A tryptophan on a β-strand sits in the midst of this binding site, its indole ring surrounded by polar and charged side chains. The target was a bacterial protein containing a 3-keto-disaccharide hydrolase domain, and the binder was a 71-residue helical minibinder. All structures were generated by modelling, and their effects on binding were predicted rather than measured.

Target sequence: MKRFLFLSITLALAAGAYADEAKTVGRVELFNGQNLEGWKTFLPDEKADPEETWSVKDGVIHCSGDPVGYLRTTRGYENYTLYFEWRFPGKGGNSGVLLHGSEPDQVWPKSIEGQLESGNAADLWVIGGADFAEHTNPDDRRVPRREASNEKPLGEWNAYKVVCDGDTIELYVNGLLQNRATECTETKGFIGFQSEGAPIEFRNLYLEPIRK

Starting binder sequence: MSDDLTIEEKIDAVEQAIYFVERKLQSLNRRADDDDDSEADRITRARDAAILEAALPELRQLFAELKAQQQ

Modelled complex:
Amino acid sequence: MKRFLFLSITLALAAGAYADEAKTVGRVELFNGQNLEGWKTFLPDEKADPEETWSVKDGVIHCSGDPVGYLRTTRGYENYTLYFEWRFPGKGGNSGVLLHGSEPDQVWPKSIEGQLESGNAADLWVIGGADFAEHTNPDDRRVPRREASNEKPLGEWNAYKVVCDGDTIELYVNGLLQNRATECTETKGFIGFQSEGAPIEFRNLYLEPIRK
Amino acid sequence: MSDDLTIEEKIDAVEQAIYFVERKLQSLNRRADDDDDSEADRITRARDAAILEAALPELRQLFAELKAQQQ
């Protein structure tokens, strides 16, 4: 009994890592529609109340855009297709999805960003020493989207599909491939969403594992 | 205070500053094409962009110097 229990605990830790990969065989809900379980906030202003910046109402994550910071998964992920929807409920502004993020938490953490700024969705940005082959100008952190913007009008929901497959990231906006990063230096890590000056909303966040 | 920072910490701080400047310039330059802007708003954005454009090469030079010290 104790030997089987110990083996089960040890196997659970290894199976925990294994189960995270096996759990990602099917659809994994990142957002439960009710609260931010499985997420943490980082706001460098220690006096800021995270609930004033990040809240959940009627199946929607609301970000005020102030102060600057991010909401991120507590777990790291690799080899997945990420799906989420976003909209700017007012005038447009800036935000981004942080991919393959690593500690320490800071503004901004080492990561590759799929931008969400209105008009610039799917621009790629390198942060904190993260990099990829298409970033050929070391004086510029940005690699612009490859196609004309196909964002919906402000106030309407856009769909983002992010394919993180090994060392490759592909960004699709509303079904159109807008950008691709290859030979990424980071291939796993947390997924985050920026608070960066403007109210923005997110919903229907989930991922589907990519079998390796 | 900067004397207490490691080279890696200095590099990170300067890179974050460059990121914020580049990000702000992207935003300022996009909004410059918005026909709904007041004249005062256009003047303010142009002034802000000019200040940041002047600062950016200096930040990039500092970053390059810090990276060279890592060798």
């Amino acid at each position: 009994m104790k030997r089987f229990l110990f083996l089960s605990i040890t196997l659970a830790l290894a199976a925990g890592a294994y189960a995270d990969e096996a759990k990602t065989v099917g659809r994994v809900e990142l957002f439960n529609g009710q609260n931010l379980e499985g997420w943490k906030t980082f706001l460098p202003d220690e006096k800021a109340d995270p609930e004033e910046t990040w809240s959940v109402k009627d199946g929607v994550i609301h970000c005020s855009g102030d102060p600057v910071g991010y909401l991120r998964t507590t777990r790291g992920y690799e080899n997945y297709t990420l799906y989420f929807e976003w909209r700017f409920p007012g005038k447009g502004g800036n935000s981004g999805v942080l991919l393959h993020g690593s500690e320490p938490d800071q503004v901004w953490p080492k990561s590759i960003e799929g931008q969400l700024e209105s008009g610039n969705a799917a621009d790629l940005w390198v942060i904190g020493g993260a990099d990829f082959a298409e970033h050929t100008n070391p004086d510029d952190r940005r690699v612009p989207r490859r196609e004309a913007s196909n964002e919906k009008p402000l106030g309407e929901w856009n769909a983002y599909k992010v394919v993180c497959d090994g060392d490759t990231i592909e960004l699709y906006v509303n079904g159109l491939l807008q950008n691709r990063a290859t030979e990424c230096t980071e291939t796993k890590g947390f997924i985050g969403f920026q608070s960066e000056g403007a109210p923005i909303e997110f919903r229907n966040l989930y991922l589907e594992p990519i079998r390796k | 205070m900067s004397d207490d920072l490691t080279i890696e910490e200095k590099i990170d701080a300067v890179e974050q500053a460059i990121y914020f400047v580049e990000r702000k310039l992207q935003s300022l330059n996009r909004r410059a094409d918005d026909d709904d802007d007041s004249e005062a708003d256009r003047i303010t954005r142009a002034r802000d962009a000019a200040i940041l454009e002047a600062a950016l090469p200096e930040l990039r030079q500092l970053f390059a110097e810090l990276k060279a010290q890592q060798q």

That tryptophan, W125, lay against Y19, E22 and R23 of the binder's first helix. Target loops bearing W108, N120 and R141 flanked the helix, while the binder's second helix reached target D139 through R60. Each candidate was made from the current lead, initially the starting design, and compared with it. All substitutions were in the binder.

## Candidate 1: F20T

With F20T, predicted affinity rose. The phenylalanine, on the first helix, had rested against target V107 and W108, whereas the smaller threonine made no lasting contact. The lost packing does not explain the gain, though it suggests that an aromatic ring was dispensable here. T20 was carried forward.

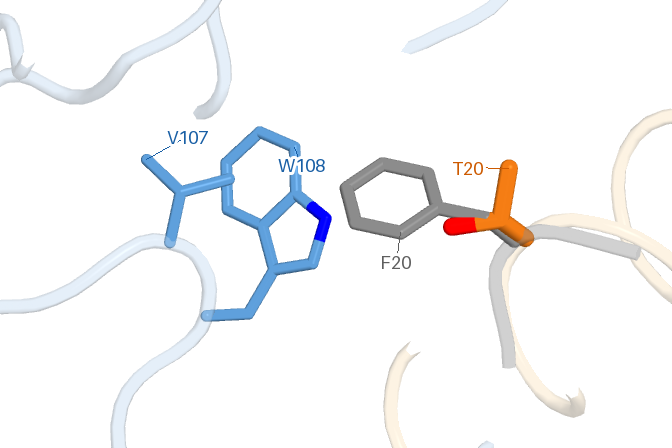
F20T beside target V107 and W108, with the old side chain gray, the new one orange and target residues blue. Only one of the repeated predictions is pictured each time, with dashes for its possible hydrogen bonds; the text counts only contacts that most of the models share.

## Candidate 2: E22D+Q26M

E22D+Q26M came out far behind in the prediction. Binder E22 had lain against target W125, D140 and R141 and hydrogen-bonded to the R141 backbone, while Q26, a helical turn away, bonded to target Q115 and D123. The candidate could not be placed reliably. Aspartate has less reach than glutamate and methionine lacks glutamine's amide, so either change might have been responsible.

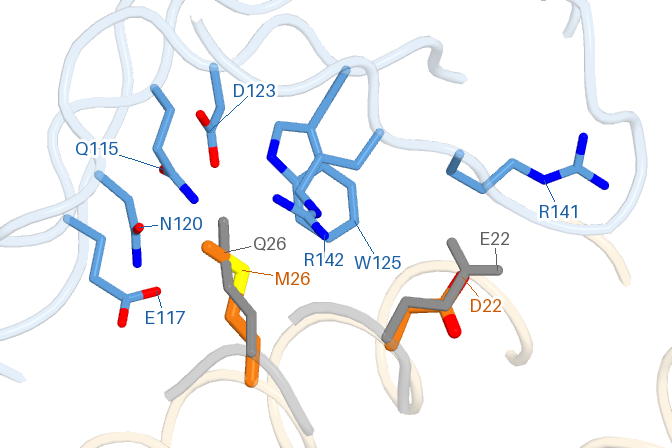
E22D+Q26M with target Q115, D123, W125 and R141.

## Candidate 3: I18V+Y19A

The pair I18V+Y19A was predicted to bind much worse. Binder I18 had leaned on target R141. Y19 had nestled among target W108, W125, I127 and R141, hydrogen-bonding to E113 and Q194. No dependable binding arrangement emerged. Removing the whole phenol group was the more drastic change, but this pair could not separate the effects.

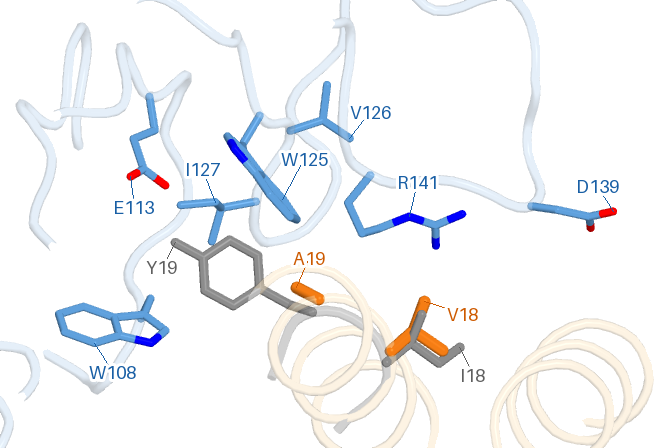
I18V+Y19A laid onto the earlier design's pose, with target W108, E113, W125, I127 and R141.

## Candidate 4: E15I

Predicted affinity fell sharply with E15I. The glutamate, early in the first helix, had formed a salt bridge with target R141, and without it the model could not settle on a complex. Isoleucine offers no charge to an arginine, which suggests that this ion pair helped locate the helix.

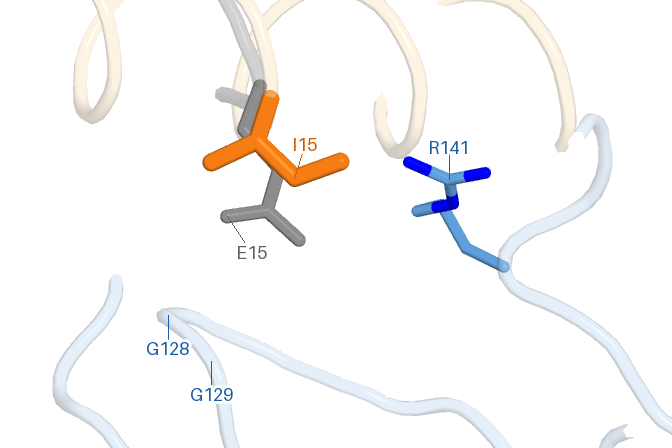
E15I laid onto the earlier design's pose, near target G128, G129 and R141.

## Candidate 5: R23T+S27Y

R23T+S27Y finished well behind the current lead in the prediction. Binder R23 had formed salt bridges with target E113 and E196, hydrogen-bonded to N94 and Q194, and lain along Q115 and W125. S27 had only grazed target E117. The candidate's position was left uncertain. Threonine has neither arginine's length nor its charge, although the bulky tyrosine may also have interfered.

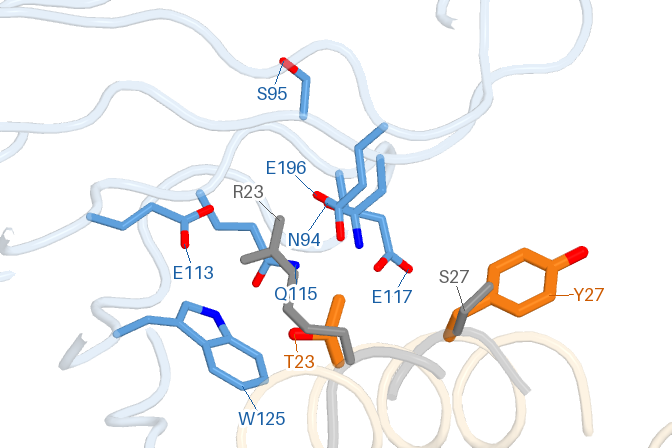
R23T+S27Y laid onto the earlier design's pose, with target N94, E113, E117, W125 and E196.

## Candidate 6: M1L+E15D

M1L+E15D was predicted to bind better. Neither residue at position 1, the binder's amino terminus, held on to the target. D15 preserved the salt bridge to target R141 and added a hydrogen bond to the G128 backbone. A shorter acid plausibly suited this loop, though it was not tested alone. Both substitutions entered the current lead.

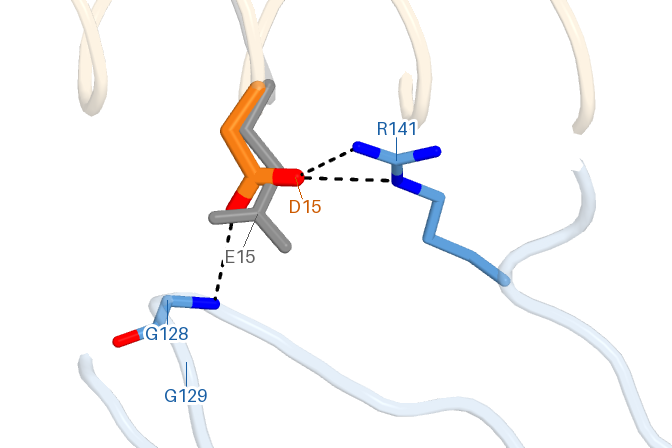
E15D with target G128, G129 and R141.

## Candidate 7: E22Y

E22Y brought a large fall in predicted affinity. The glutamate had fitted between target W125, D140 and R141, despite lying close to the like charge of D140. With tyrosine, no trustworthy complex was found. The charge conflict would have gone, but a rigid aromatic ring was perhaps too large for the space.

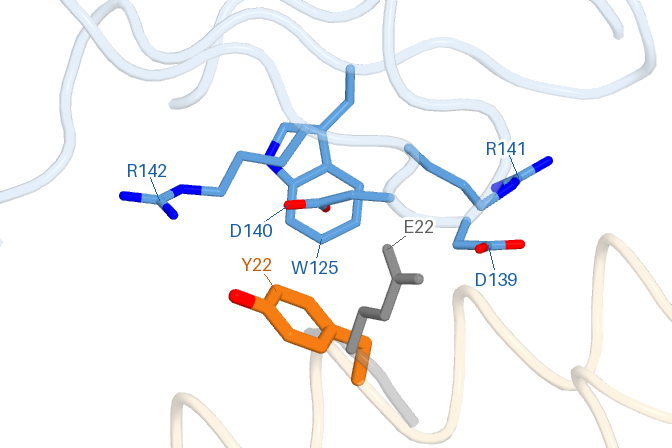
E22Y among target W125, D140 and R141.

## Candidate 8: R23T+Q26V

For R23T+Q26V, predicted affinity dropped steeply. The pair removed the arginine that paired with target E113 and E196, along with the glutamine that bonded to Q115 and D123, and the binding geometry became doubtful. Short, β-branched side chains probably could not span the distance to these partners, and they also favor helices less. Again, R23T was not isolated.

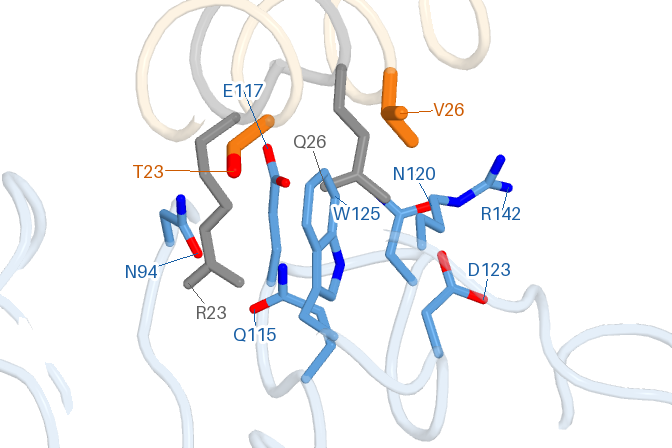
R23T+Q26V with target N94, Q115, D123 and W125.

## Candidate 9: Y19Q

On its own, Y19Q was predicted to bind far worse. The tyrosine had combined packing on target W108, W125 and I127 with hydrogen bonds to E113 and Q194, and its replacement left no convincing placement. Glutamine can form hydrogen bonds but lacks the ring's surface and reach, so polarity alone appeared insufficient.

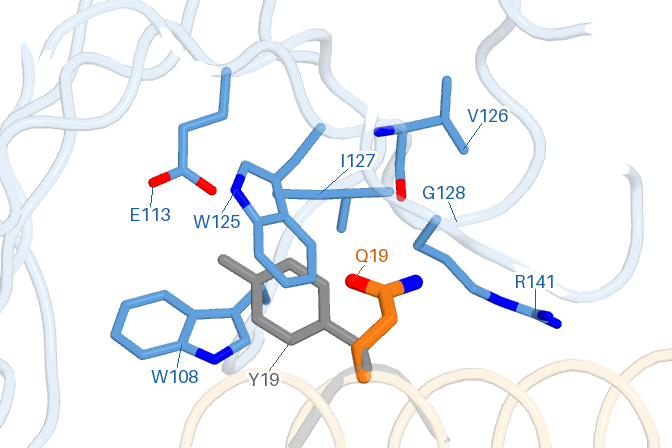
Y19Q laid onto the earlier design's pose, with target W108, E113, W125 and I127.

## Candidate 10: E22L+R60K

E22L+R60K left predicted affinity about level. Binder L22 kept the packing on target W125, D140 and R141, shedding both the charge conflict and the backbone hydrogen bond. On the second helix, K60 retained arginine's contacts with target D139 but lost its salt bridge to D140. Gains and losses may have cancelled, and the current lead was unchanged.

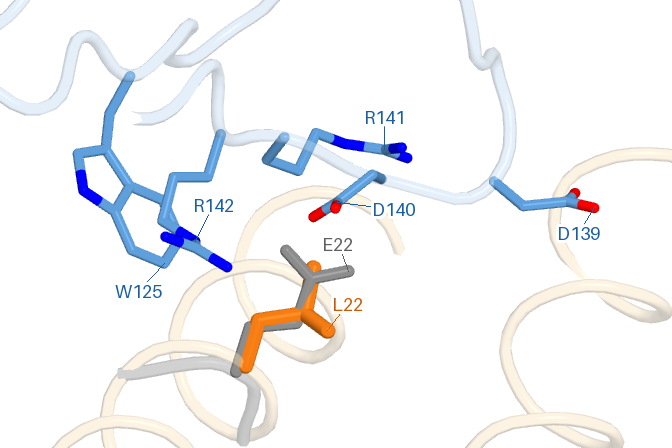
E22L with target W125, D140 and R141.

## Candidate 11: I18A+Y19Q

The prediction put I18A+Y19Q far behind. Alanine trimmed away the side chain that had rested on target R141, and glutamine again replaced the ring beside W108 and W125. The model gave no reliable arrangement. Since Y19Q alone had caused a large predicted loss, the result said little about position 18.

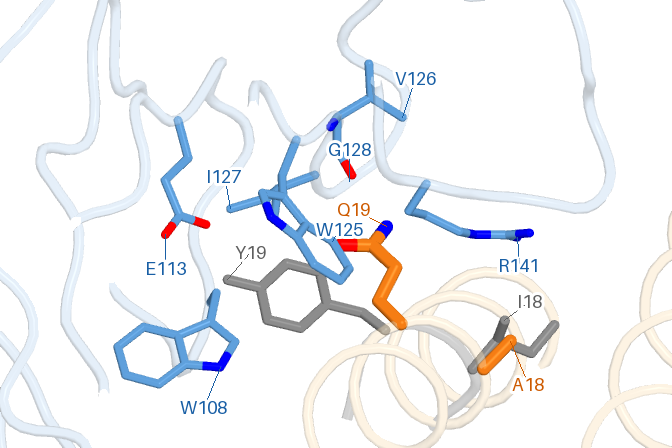
I18A+Y19Q laid onto the earlier design's pose, with target W108, W125, I127 and R141.

## Candidate 12: D12N

D12N lowered predicted affinity markedly. Binder D12, at the edge of the interface, had just brushed target Q106, and asparagine formed a hydrogen bond with it. Elsewhere, binder Q16 and Y19 gained packing on target W108 and R141 respectively, while E22 lost it on D140 and R30 on E117. These mixed shifts do not readily explain so large a loss.

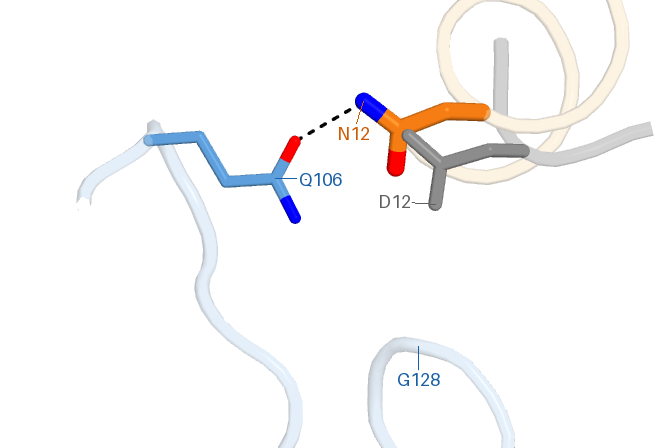
D12N near target Q106 and G128.

## Candidate 13: S27N

With S27N, predicted affinity was essentially unchanged. Serine and asparagine alike made only glancing contact with target E117, suggesting room for either small polar residue at this point on the first helix. The current lead kept its serine.

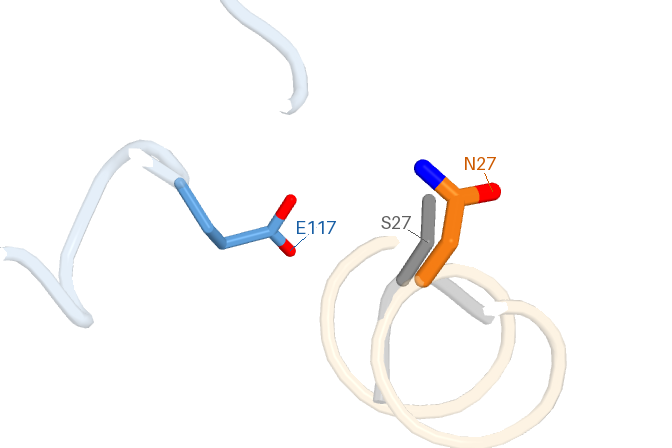
S27N beside target E117.

## Candidate 14: Q26F+R30E

Q26F+R30E was predicted to bind considerably worse. Binder F26 lay against target N120, W125 and R142 but gave up the hydrogen bonds to Q115 and D123. E30 lost arginine's salt bridge to target E117 and only skimmed N120. Among other shifts, binder Y19 lost its bond to target Q194. Unsatisfied polar groups or an added acid near E117 could each have contributed.

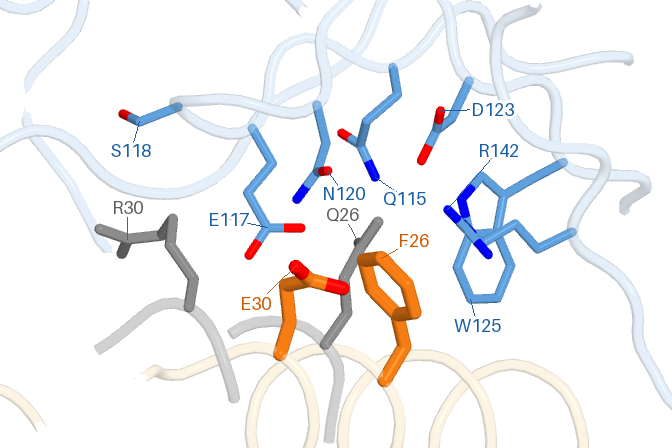
Q26F+R30E with target Q115, E117, N120, D123 and W125.

## Candidate 15: E22L

E22L alone came out ahead in the prediction. Leucine lost the hydrogen bond to the target R141 backbone but still fitted against W125, D140 and R141, without placing a negative charge beside D140. Binder D12 also gained a bond to target Q106, while R30 lost packing on E117. A medium-sized nonpolar residue apparently suited the space, and the comparison implied that R60K had offset this benefit earlier. L22 was retained.

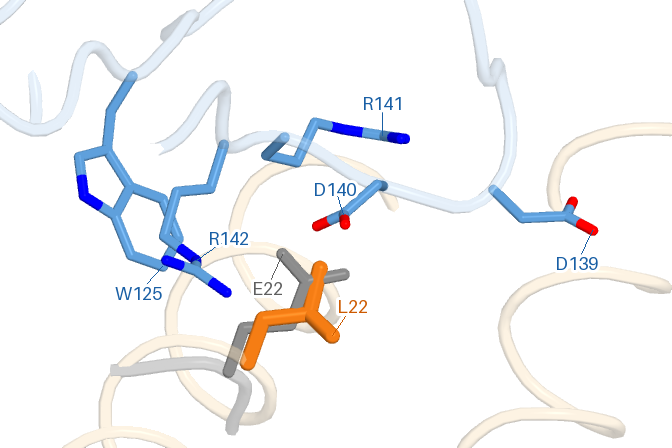
E22L between target W125, D140 and R141.

## Candidate 16: R30T+R60L

Predicted affinity rose with R30T+R60L. Binder T30 exchanged a salt bridge to target E117 and a bond to the S118 backbone for a hydrogen bond to N120. L60 still rested on target D139, without the backbone bond. Binder S27 now bonded to target N94 and E117, and R23 packed against E196. Smaller side chains may have let the helix settle more favorably, though neither can be credited alone. Both joined the current lead.

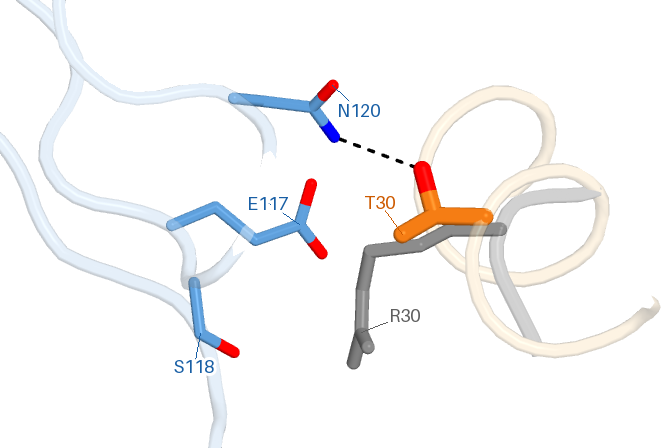
R30T with target E117, S118 and N120.

## Candidate 17: Y19M+L60K

Y19M+L60K fell far behind in the prediction. Methionine packed against target W108, W125, I127 and R141 but could not reproduce the hydroxyl's bonds to E113 and Q194. K60 bonded to the target D139 backbone in place of leucine's packing. Binder Q26 gained bonds to target N94 and E117, while D15 and R23 lost their backbone bonds to G128 and S95. Nonpolar bulk at position 19 seemed insufficient, although lysine may have shared the cost.

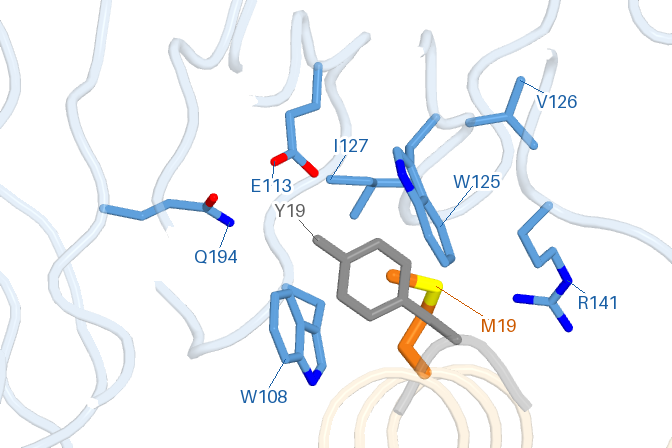
Y19M with target W108, E113, W125, I127 and Q194.

## Candidate 18: Y19M+T30R

Y19M+T30R was predicted to bind much worse. The substitutions removed the tyrosine that bonded to target E113 and Q194 and the threonine that bonded to N120, and no credible complex resulted. Earlier leads had accommodated R30, making the missing tyrosine the likelier main cause.

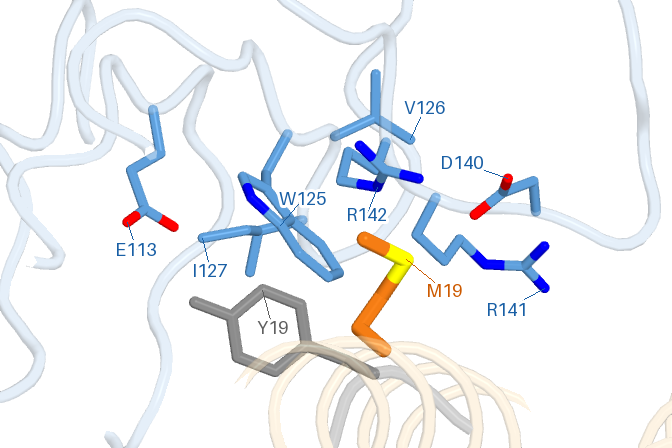
Y19M laid onto the earlier design's pose, with target E113, W125, I127 and R141.

## The resulting design

Candidate 16 was the best overall, carrying M1L+E15D+F20T+E22L+R30T+R60L. It was predicted to bind far better than the starting design, and its interface was modelled with confidence.

Final binder sequence: LSDDLTIEEKIDAVDQAIYTVLRKLQSLNTRADDDDDSEADRITRARDAAILEAALPELLQLFAELKAQQQ

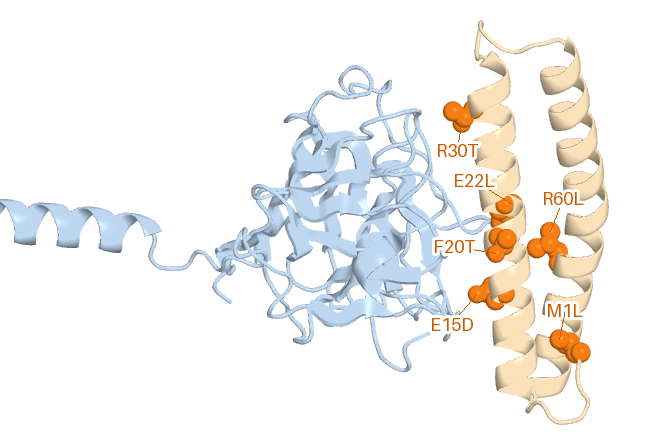
The whole final complex, with the target pale blue, the binder pale orange and side chains that differ from the start as orange spheres.

## What the target wants from a binder

The predictions favored a helix presenting Y19, L22 and R23 to target W125. Tyrosine at binder position 19 supplied both a ring for target W108, W125 and I127 and a hydroxyl for E113 and Q194, and every candidate lacking it fared much worse. Position 22 was best served by leucine, with neither an acid beside target D140 nor a bulky aromatic ring. R23 matched target E113 and E196, and Q26 satisfied Q115 and D123, though these two binder residues were replaced only alongside other changes.

Around this core, the predictions favored an acid at binder position 15, apparently best an aspartate, to meet target R141, and aspartate over asparagine at 12. Small polar residues suited positions 20, 27 and 30, while I18 and L60 provided packing on target R141 and D139, with T30 and L60 supported only as a pair. The changes to avoid were chiefly those that stripped polar partners from the target's charged and amide side chains, even where a nonpolar replacement offered more packing.